Antibody mutants against a transcription factor zinc-finger domain-containing protein

The starting design is an antibody Fv that sits against loops of its target, a transcription factor zinc-finger domain-containing protein. All structures and binding effects described here are computed, not measured.

Target: MKVLYKANDKLQFELEGSGQKEIFKELALIQEIFGEAKCGMCGSTNIKFVVRNVDGNDYYELRCSDCGAILAFGQHKKGGTLFPKRKDDNGNYLPHSGWHKWTKDKE

Starting design: VH: EVQLVQSGAEVKKPGSSVKVSCKASGGTFRAYAISWVRQAPGQGLEWMGVIFSKTGKANYAQKFQGRVTITADESTSTAYMELSSLRSEDTAVYYCARGLKESGNFNLLGYWGQGTLVTVSS VL: NFMLTQPHSVSESPGKTVTISCTRSSGSISKSYVQWYQQRPGSAPTTVIYDDKKRRSGVPDRFSGSIDSSSNSASLTISGLKTEDEADYYCQSDEIYFNDAVFGGGTKLTVL

Antibody residues carry the prefix H: (heavy chain) or L: (light chain), and unprefixed residues belong to the target. Numbering is sequential along each chain.

In CDR-H2, H:Phe52, H:Thr55 and H:Lys57 cover the stretch from Met41 to Gly43, while H:Lys54 forms a salt bridge with Asp66. H:Phe106 of CDR-H3 rests against Met41 and Lys101. The light chain follows the segment from Leu94 to Lys104, pairing L:Asp94 with Lys101 and L:Asp52 with Lys104. Each mutant is compared with the template, meaning the best design so far.

1. What does H:p.Phe52Glu do in CDR-H2? Its predicted effect is negative, and the template stays. The phenyl ring lies against Cys42, whereas the mutant cannot be placed reliably on the target. A carboxylate is probably a poor substitute for a nonpolar ring beside this sulfur.

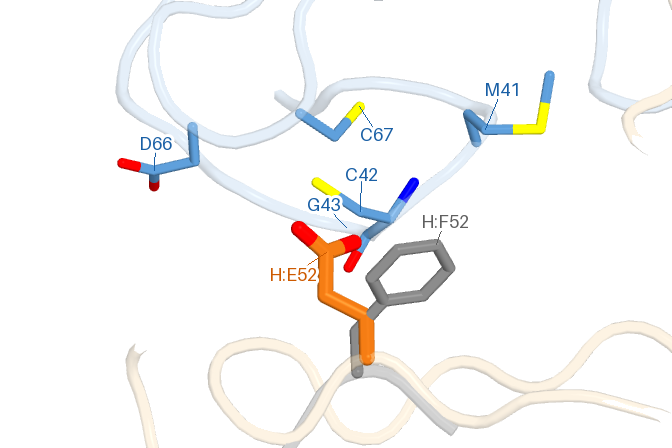
H:p.Phe52Glu is overlaid on the template's pose near Met41, Cys42 and Cys67, with the old side chain gray, the new one orange and target residues blue. Each close-up shows one of several predicted models, with close polar atoms joined by dashes; a bond that most other predictions lack is treated as absent in the text.

2. How does H:p.Phe106Arg fare in CDR-H3? The mutant ranks lower and is set aside. Phenylalanine touches Met41 and Lys101, but the arginine version has no dependable pose. Trading that packing for a positive charge near Lys101 may be costly in this template.

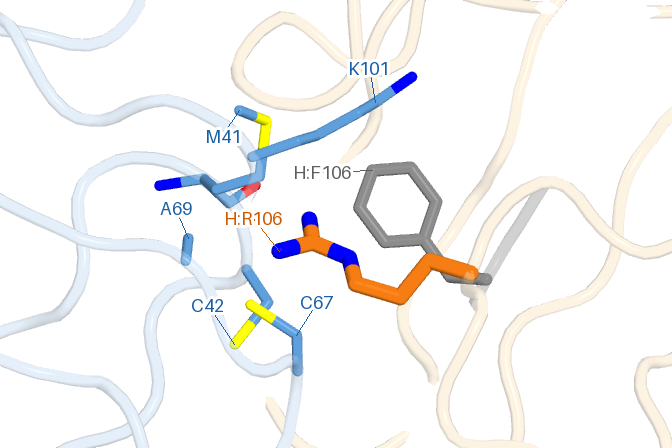
H:p.Phe106Arg is overlaid on the template's pose beside Met41, Cys67 and Lys101.

3. What follows from H:p.Thr55Arg in CDR-H2? Predicted binding is reduced, so threonine stays. It hydrogen-bonds to the Cys42 backbone and fits against Gly43. The mutant's placement is uncertain, but a long side chain plausibly suits such a close approach to the backbone less well.

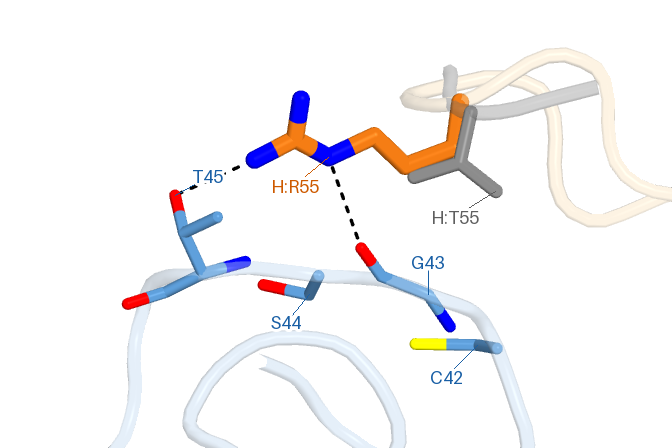
H:p.Thr55Arg is shown with Cys42, Gly43 and Ser44.

4. Where does H:p.Phe52Leu rank? It ranks lower than the template and is dropped. The ring's contact with Cys42 gives way to a complex too uncertain to interpret. Since leucine is also nonpolar, hydrophobicity alone seems insufficient here.

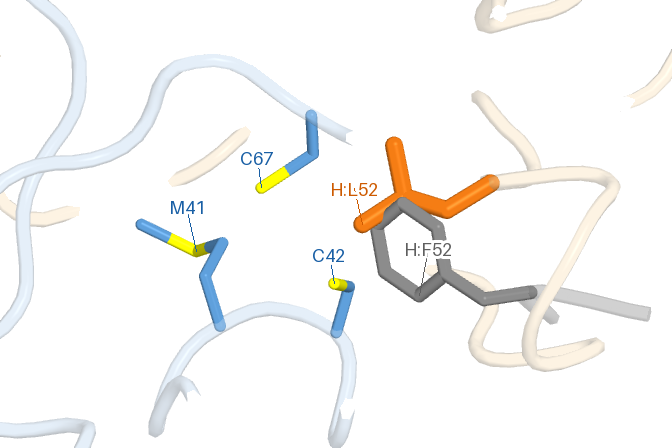
H:p.Phe52Leu appears beside Met41, Cys42 and Cys67.

5. What happens when L:p.Ser32Leu and L:p.Phe98Tyr come together? Predicted binding is greatly improved, and this mutant becomes the template. In CDR-L1, serine's backbone hydrogen bond to Lys104 gives way to leucine packing against Lys101. In CDR-L3, tyrosine preserves the contact with Pro95 and adds a hydrogen bond from its own backbone to Lys101. Covering that lysine's hydrocarbon stem while adding a polar partner may explain the gain, though neither mutation can be credited alone.

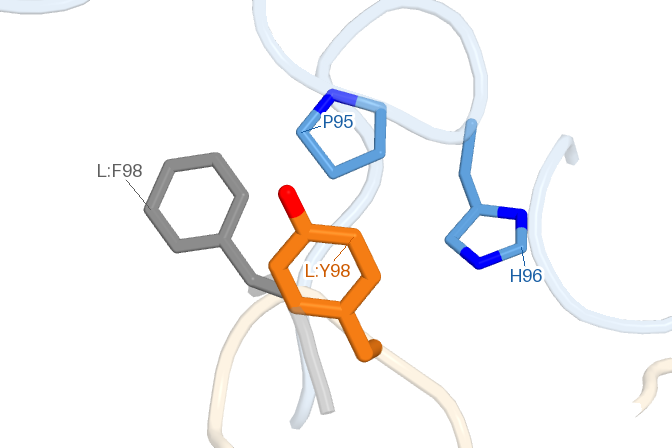
L:p.Phe98Tyr is shown near Pro95 and His96, with the old binder overlaid on the new pose.

6. Does L:p.Ser30Gly in CDR-L1 change anything? Predicted binding is essentially unchanged, and the template is retained. Both residues bond to Lys104 through their own backbone, which suggests that the serine side chain is dispensable. Elsewhere, H:Gly104 gains a backbone bond with Asp66, while L:Asn99 loses its packing against Met41.

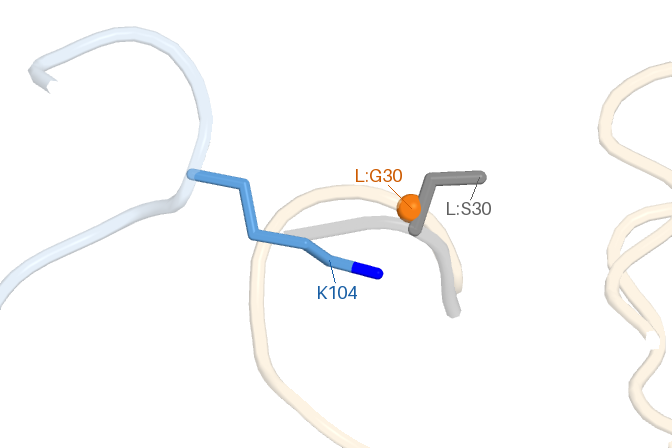
L:p.Ser30Gly is drawn next to Lys104.

7. How do H:p.Lys57Asn and L:p.Lys31Asn fare as a pair? They are predicted to be tolerated, with no gain to carry forward. H:Asn57 still touches Cys42 but replaces lysine's packing against Met41 with a hydrogen bond to that residue's backbone. L:Asn31 keeps the Thr103 contact and the backbone pairing with Lys104. Hydrogen bonds appear elsewhere as H:Phe106 and L:Asn99 stop packing against Met41, so gains and losses may cancel.

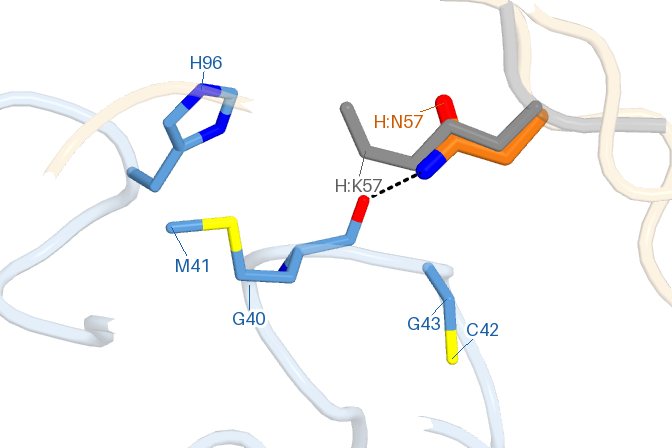
H:p.Lys57Asn is shown among Met41, Cys42 and His96.

8. What does H:p.Phe52Leu do in the present template? It is again predicted to be harmful, and phenylalanine stays. This time leucine is modelled against Cys42, as the ring was, but H:Phe106 loses Met41 and Lys101. New contacts from H:Thr55 to Ser44 and from L:Asn99 to Lys101 apparently fail to compensate. The broad ring may help seat the surrounding interface.

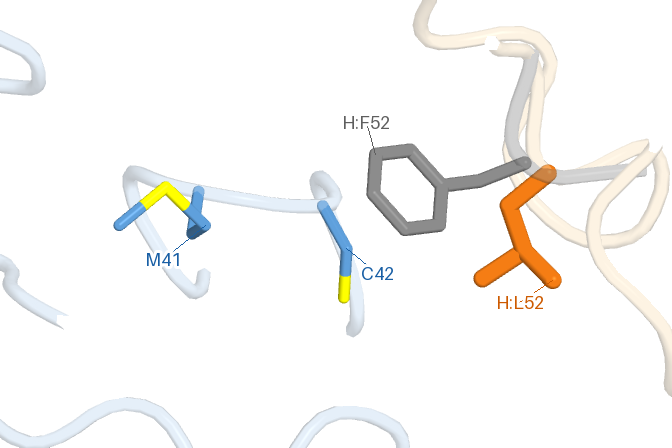
H:p.Phe52Leu is drawn with Met41 and Cys42.

9. What is the effect of H:p.Glu102Tyr with L:p.Asn99Tyr? The mutant ranks about level with the template, and neither mutation is kept. Neither H:Glu102 nor its replacement holds a steady contact with the target. In CDR-L3, tyrosine keeps asparagine's packing against Met41 and bonds to that residue's backbone. It also leans on His96, but gives up hydrogen bonds to His96 and Lys101, in what looks like an even exchange.

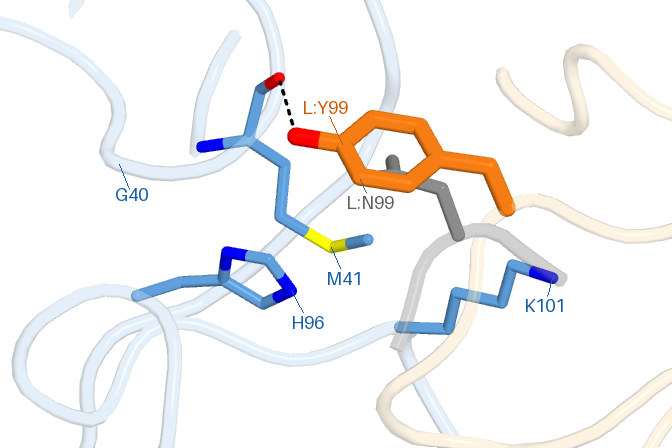
L:p.Asn99Tyr appears with Met41, His96 and Lys101.

10. How does L:p.Tyr98Thr affect the design? Its predicted effect is positive, making this the new template. Threonine still reaches Pro95, and its backbone bonds to His96 instead of Lys101. Lys101 gains hydrogen bonds from H:Asn105 and L:Asn99 while losing contact with H:Phe106, and L:Tyr33 bonds to Glu107. The smaller, branched residue may let CDR-L3 settle into a more favorable polar network.

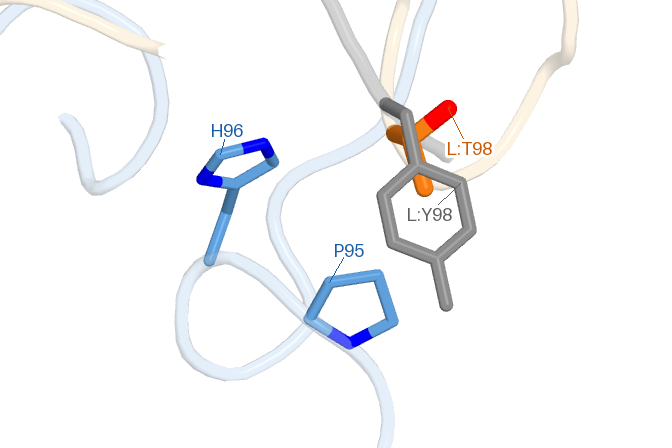
L:p.Tyr98Thr is shown beside Pro95 and His96.

11. What comes of L:p.Ile96Met in CDR-L3? The mutation is predicted to be damaging and is discarded. Methionine retains isoleucine's backbone pairing with Lys101 and its contact with Thr103, and also reaches His100. Elsewhere, H:Lys57 gains a bond to the Met41 backbone and H:Ser103 leaves Asp66. These contacts do not clearly explain the result, though methionine's flexibility may carry a cost.

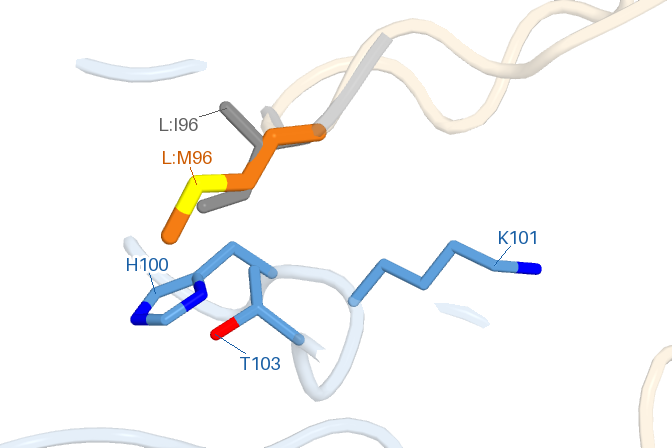
L:p.Ile96Met is drawn with His100, Lys101 and Thr103.

12. Where does a mutant carrying H:p.Glu102Asp and L:p.Leu32Ile stand? It ranks about the same, so the template holds. H:Glu102 only grazes Asp66, and the shorter aspartate has no lasting contact. L:Ile32 meets Lys101 and Thr103 just as leucine does, suggesting that either aliphatic shape serves. The contacts of H:Ser103 with Asp66 and L:Tyr33 with Glu107 disappear without evident cost.

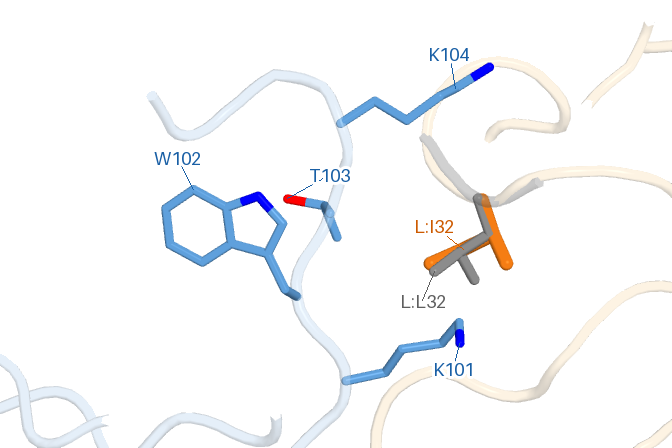
L:p.Leu32Ile appears alongside Lys101, Thr103 and Lys104.

13. How does the current template respond to H:p.Phe106Arg? Here the mutation is predicted to be harmless, though it is not adopted. Phenylalanine now rests against Cys67, and arginine merely brushes Asp66, with some packing lost elsewhere. Unlike in the starting design, the ring is not engaging Met41 and Lys101, which may be why replacing it matters less.

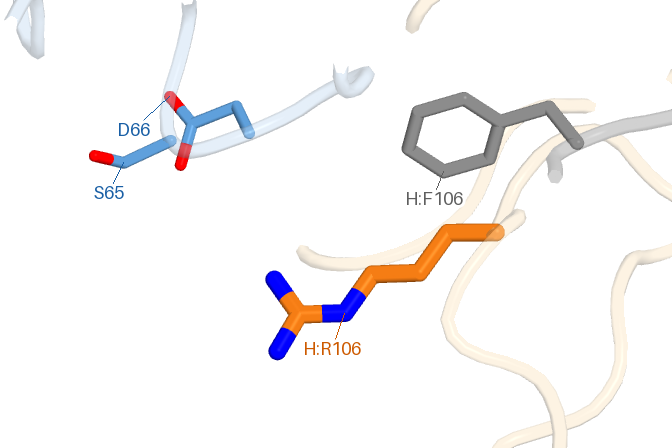
H:p.Phe106Arg is shown near Ser65 and Asp66, with the old binder overlaid on the new pose.

14. What does H:p.Thr55Phe bring to CDR-H2? Predicted binding is reduced, and threonine is retained. The ring keeps the packing against Cys42 and Gly43 and extends to Ser44 and Asp66, but the hydrogen bond to the Cys42 backbone is gone. H:Lys54 and H:Ser103 also stop packing against Asp66. Together with the arginine result, this suggests that a small hydrogen-bonding residue is worth more here than wider coverage.

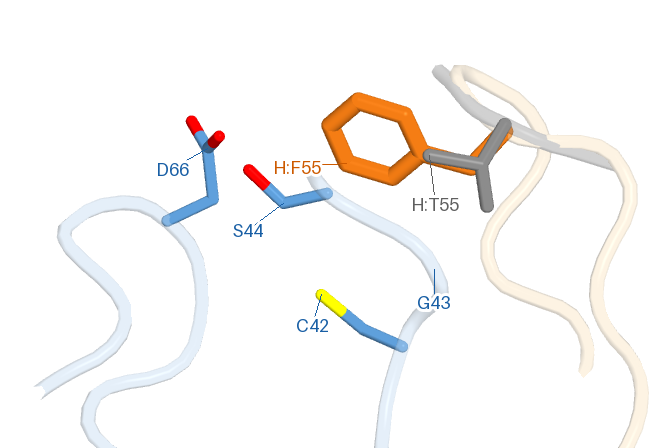
H:p.Thr55Phe is drawn with Cys42, Gly43, Ser44 and Asp66.

15. How does L:p.Asn99Gly fare in CDR-L3? It is predicted to be advantageous and enters the template. Asparagine lies against Met41 and Lys101 and hydrogen-bonds to the latter, whereas glycine scarcely reaches either. H:Phe106 regains Lys101, while L:Leu32 loses Lys101, L:Thr98 loses Pro95 and L:Tyr33 loses Glu107. Contacts alone do not account for the gain, but glycine may relax the loop or leave room for H:Phe106.

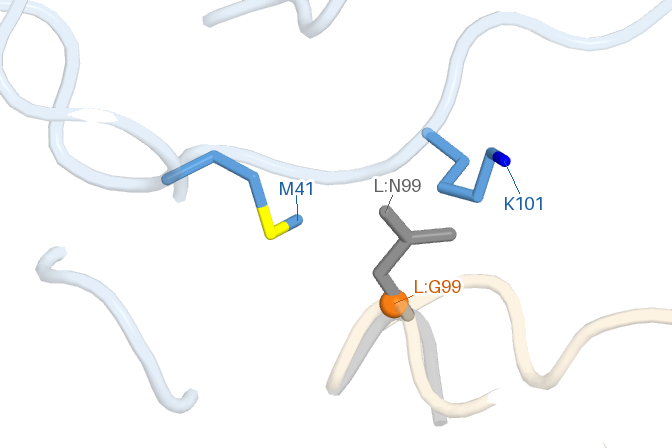
L:p.Asn99Gly is shown with Met41 and Lys101.

Mutant 15 is the best design overall. It ranks far higher than the start, and its interface is predicted with confidence. It carries L:p.Ser32Leu, L:p.Phe98Thr (by way of tyrosine) and L:p.Asn99Gly.

Final design: VH: EVQLVQSGAEVKKPGSSVKVSCKASGGTFRAYAISWVRQAPGQGLEWMGVIFSKTGKANYAQKFQGRVTITADESTSTAYMELSSLRSEDTAVYYCARGLKESGNFNLLGYWGQGTLVTVSS VL: NFMLTQPHSVSESPGKTVTISCTRSSGSISKLYVQWYQQRPGSAPTTVIYDDKKRRSGVPDRFSGSIDSSSNSASLTISGLKTEDEADYYCQSDEIYTGDAVFGGGTKLTVL

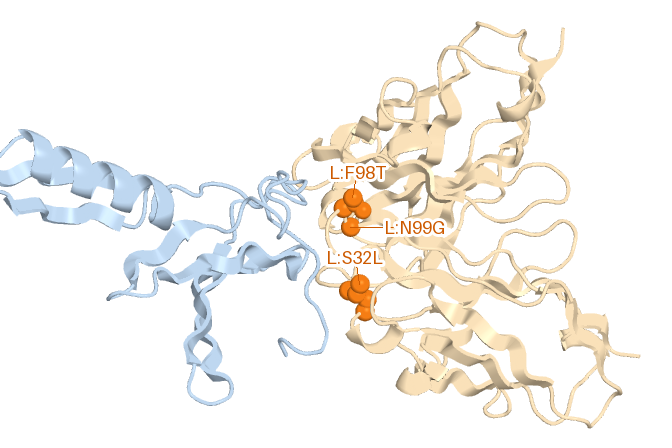
The final complex shows the target in pale blue and the binder in pale orange, with side chains that differ from the start as orange spheres.

Around the target's Cys42, the predictions favor an aromatic ring at H:52 and a small hydrogen-bonding threonine at H:55. They disfavor glutamate or leucine at the first position and bulky arginine or phenylalanine at the second. Phenylalanine is the safer choice at H:106, where it meets Met41, Cys67 and Lys101, although its importance depends on the template. The modelled salt bridges from H:Lys54 to Asp66, L:Asp94 to Lys101 and L:Asp52 to Lys104 appear in both the starting and final designs, but no mutant tests them.

Along the segment from Leu94 to Lys104, the predictions favor isoleucine over methionine at L:96, threonine over tyrosine at L:98, and glycine over asparagine at L:99. An aliphatic residue at L:32 fits beside Thr103, though its benefit is never isolated. L:30 and L:31 hold Lys104 through their backbones and appear permissive, as does the peripheral H:102. Enlarging a side chain merely to touch more of the target is best avoided, since at H:55 and L:96 a wider reach comes with reduced predicted binding.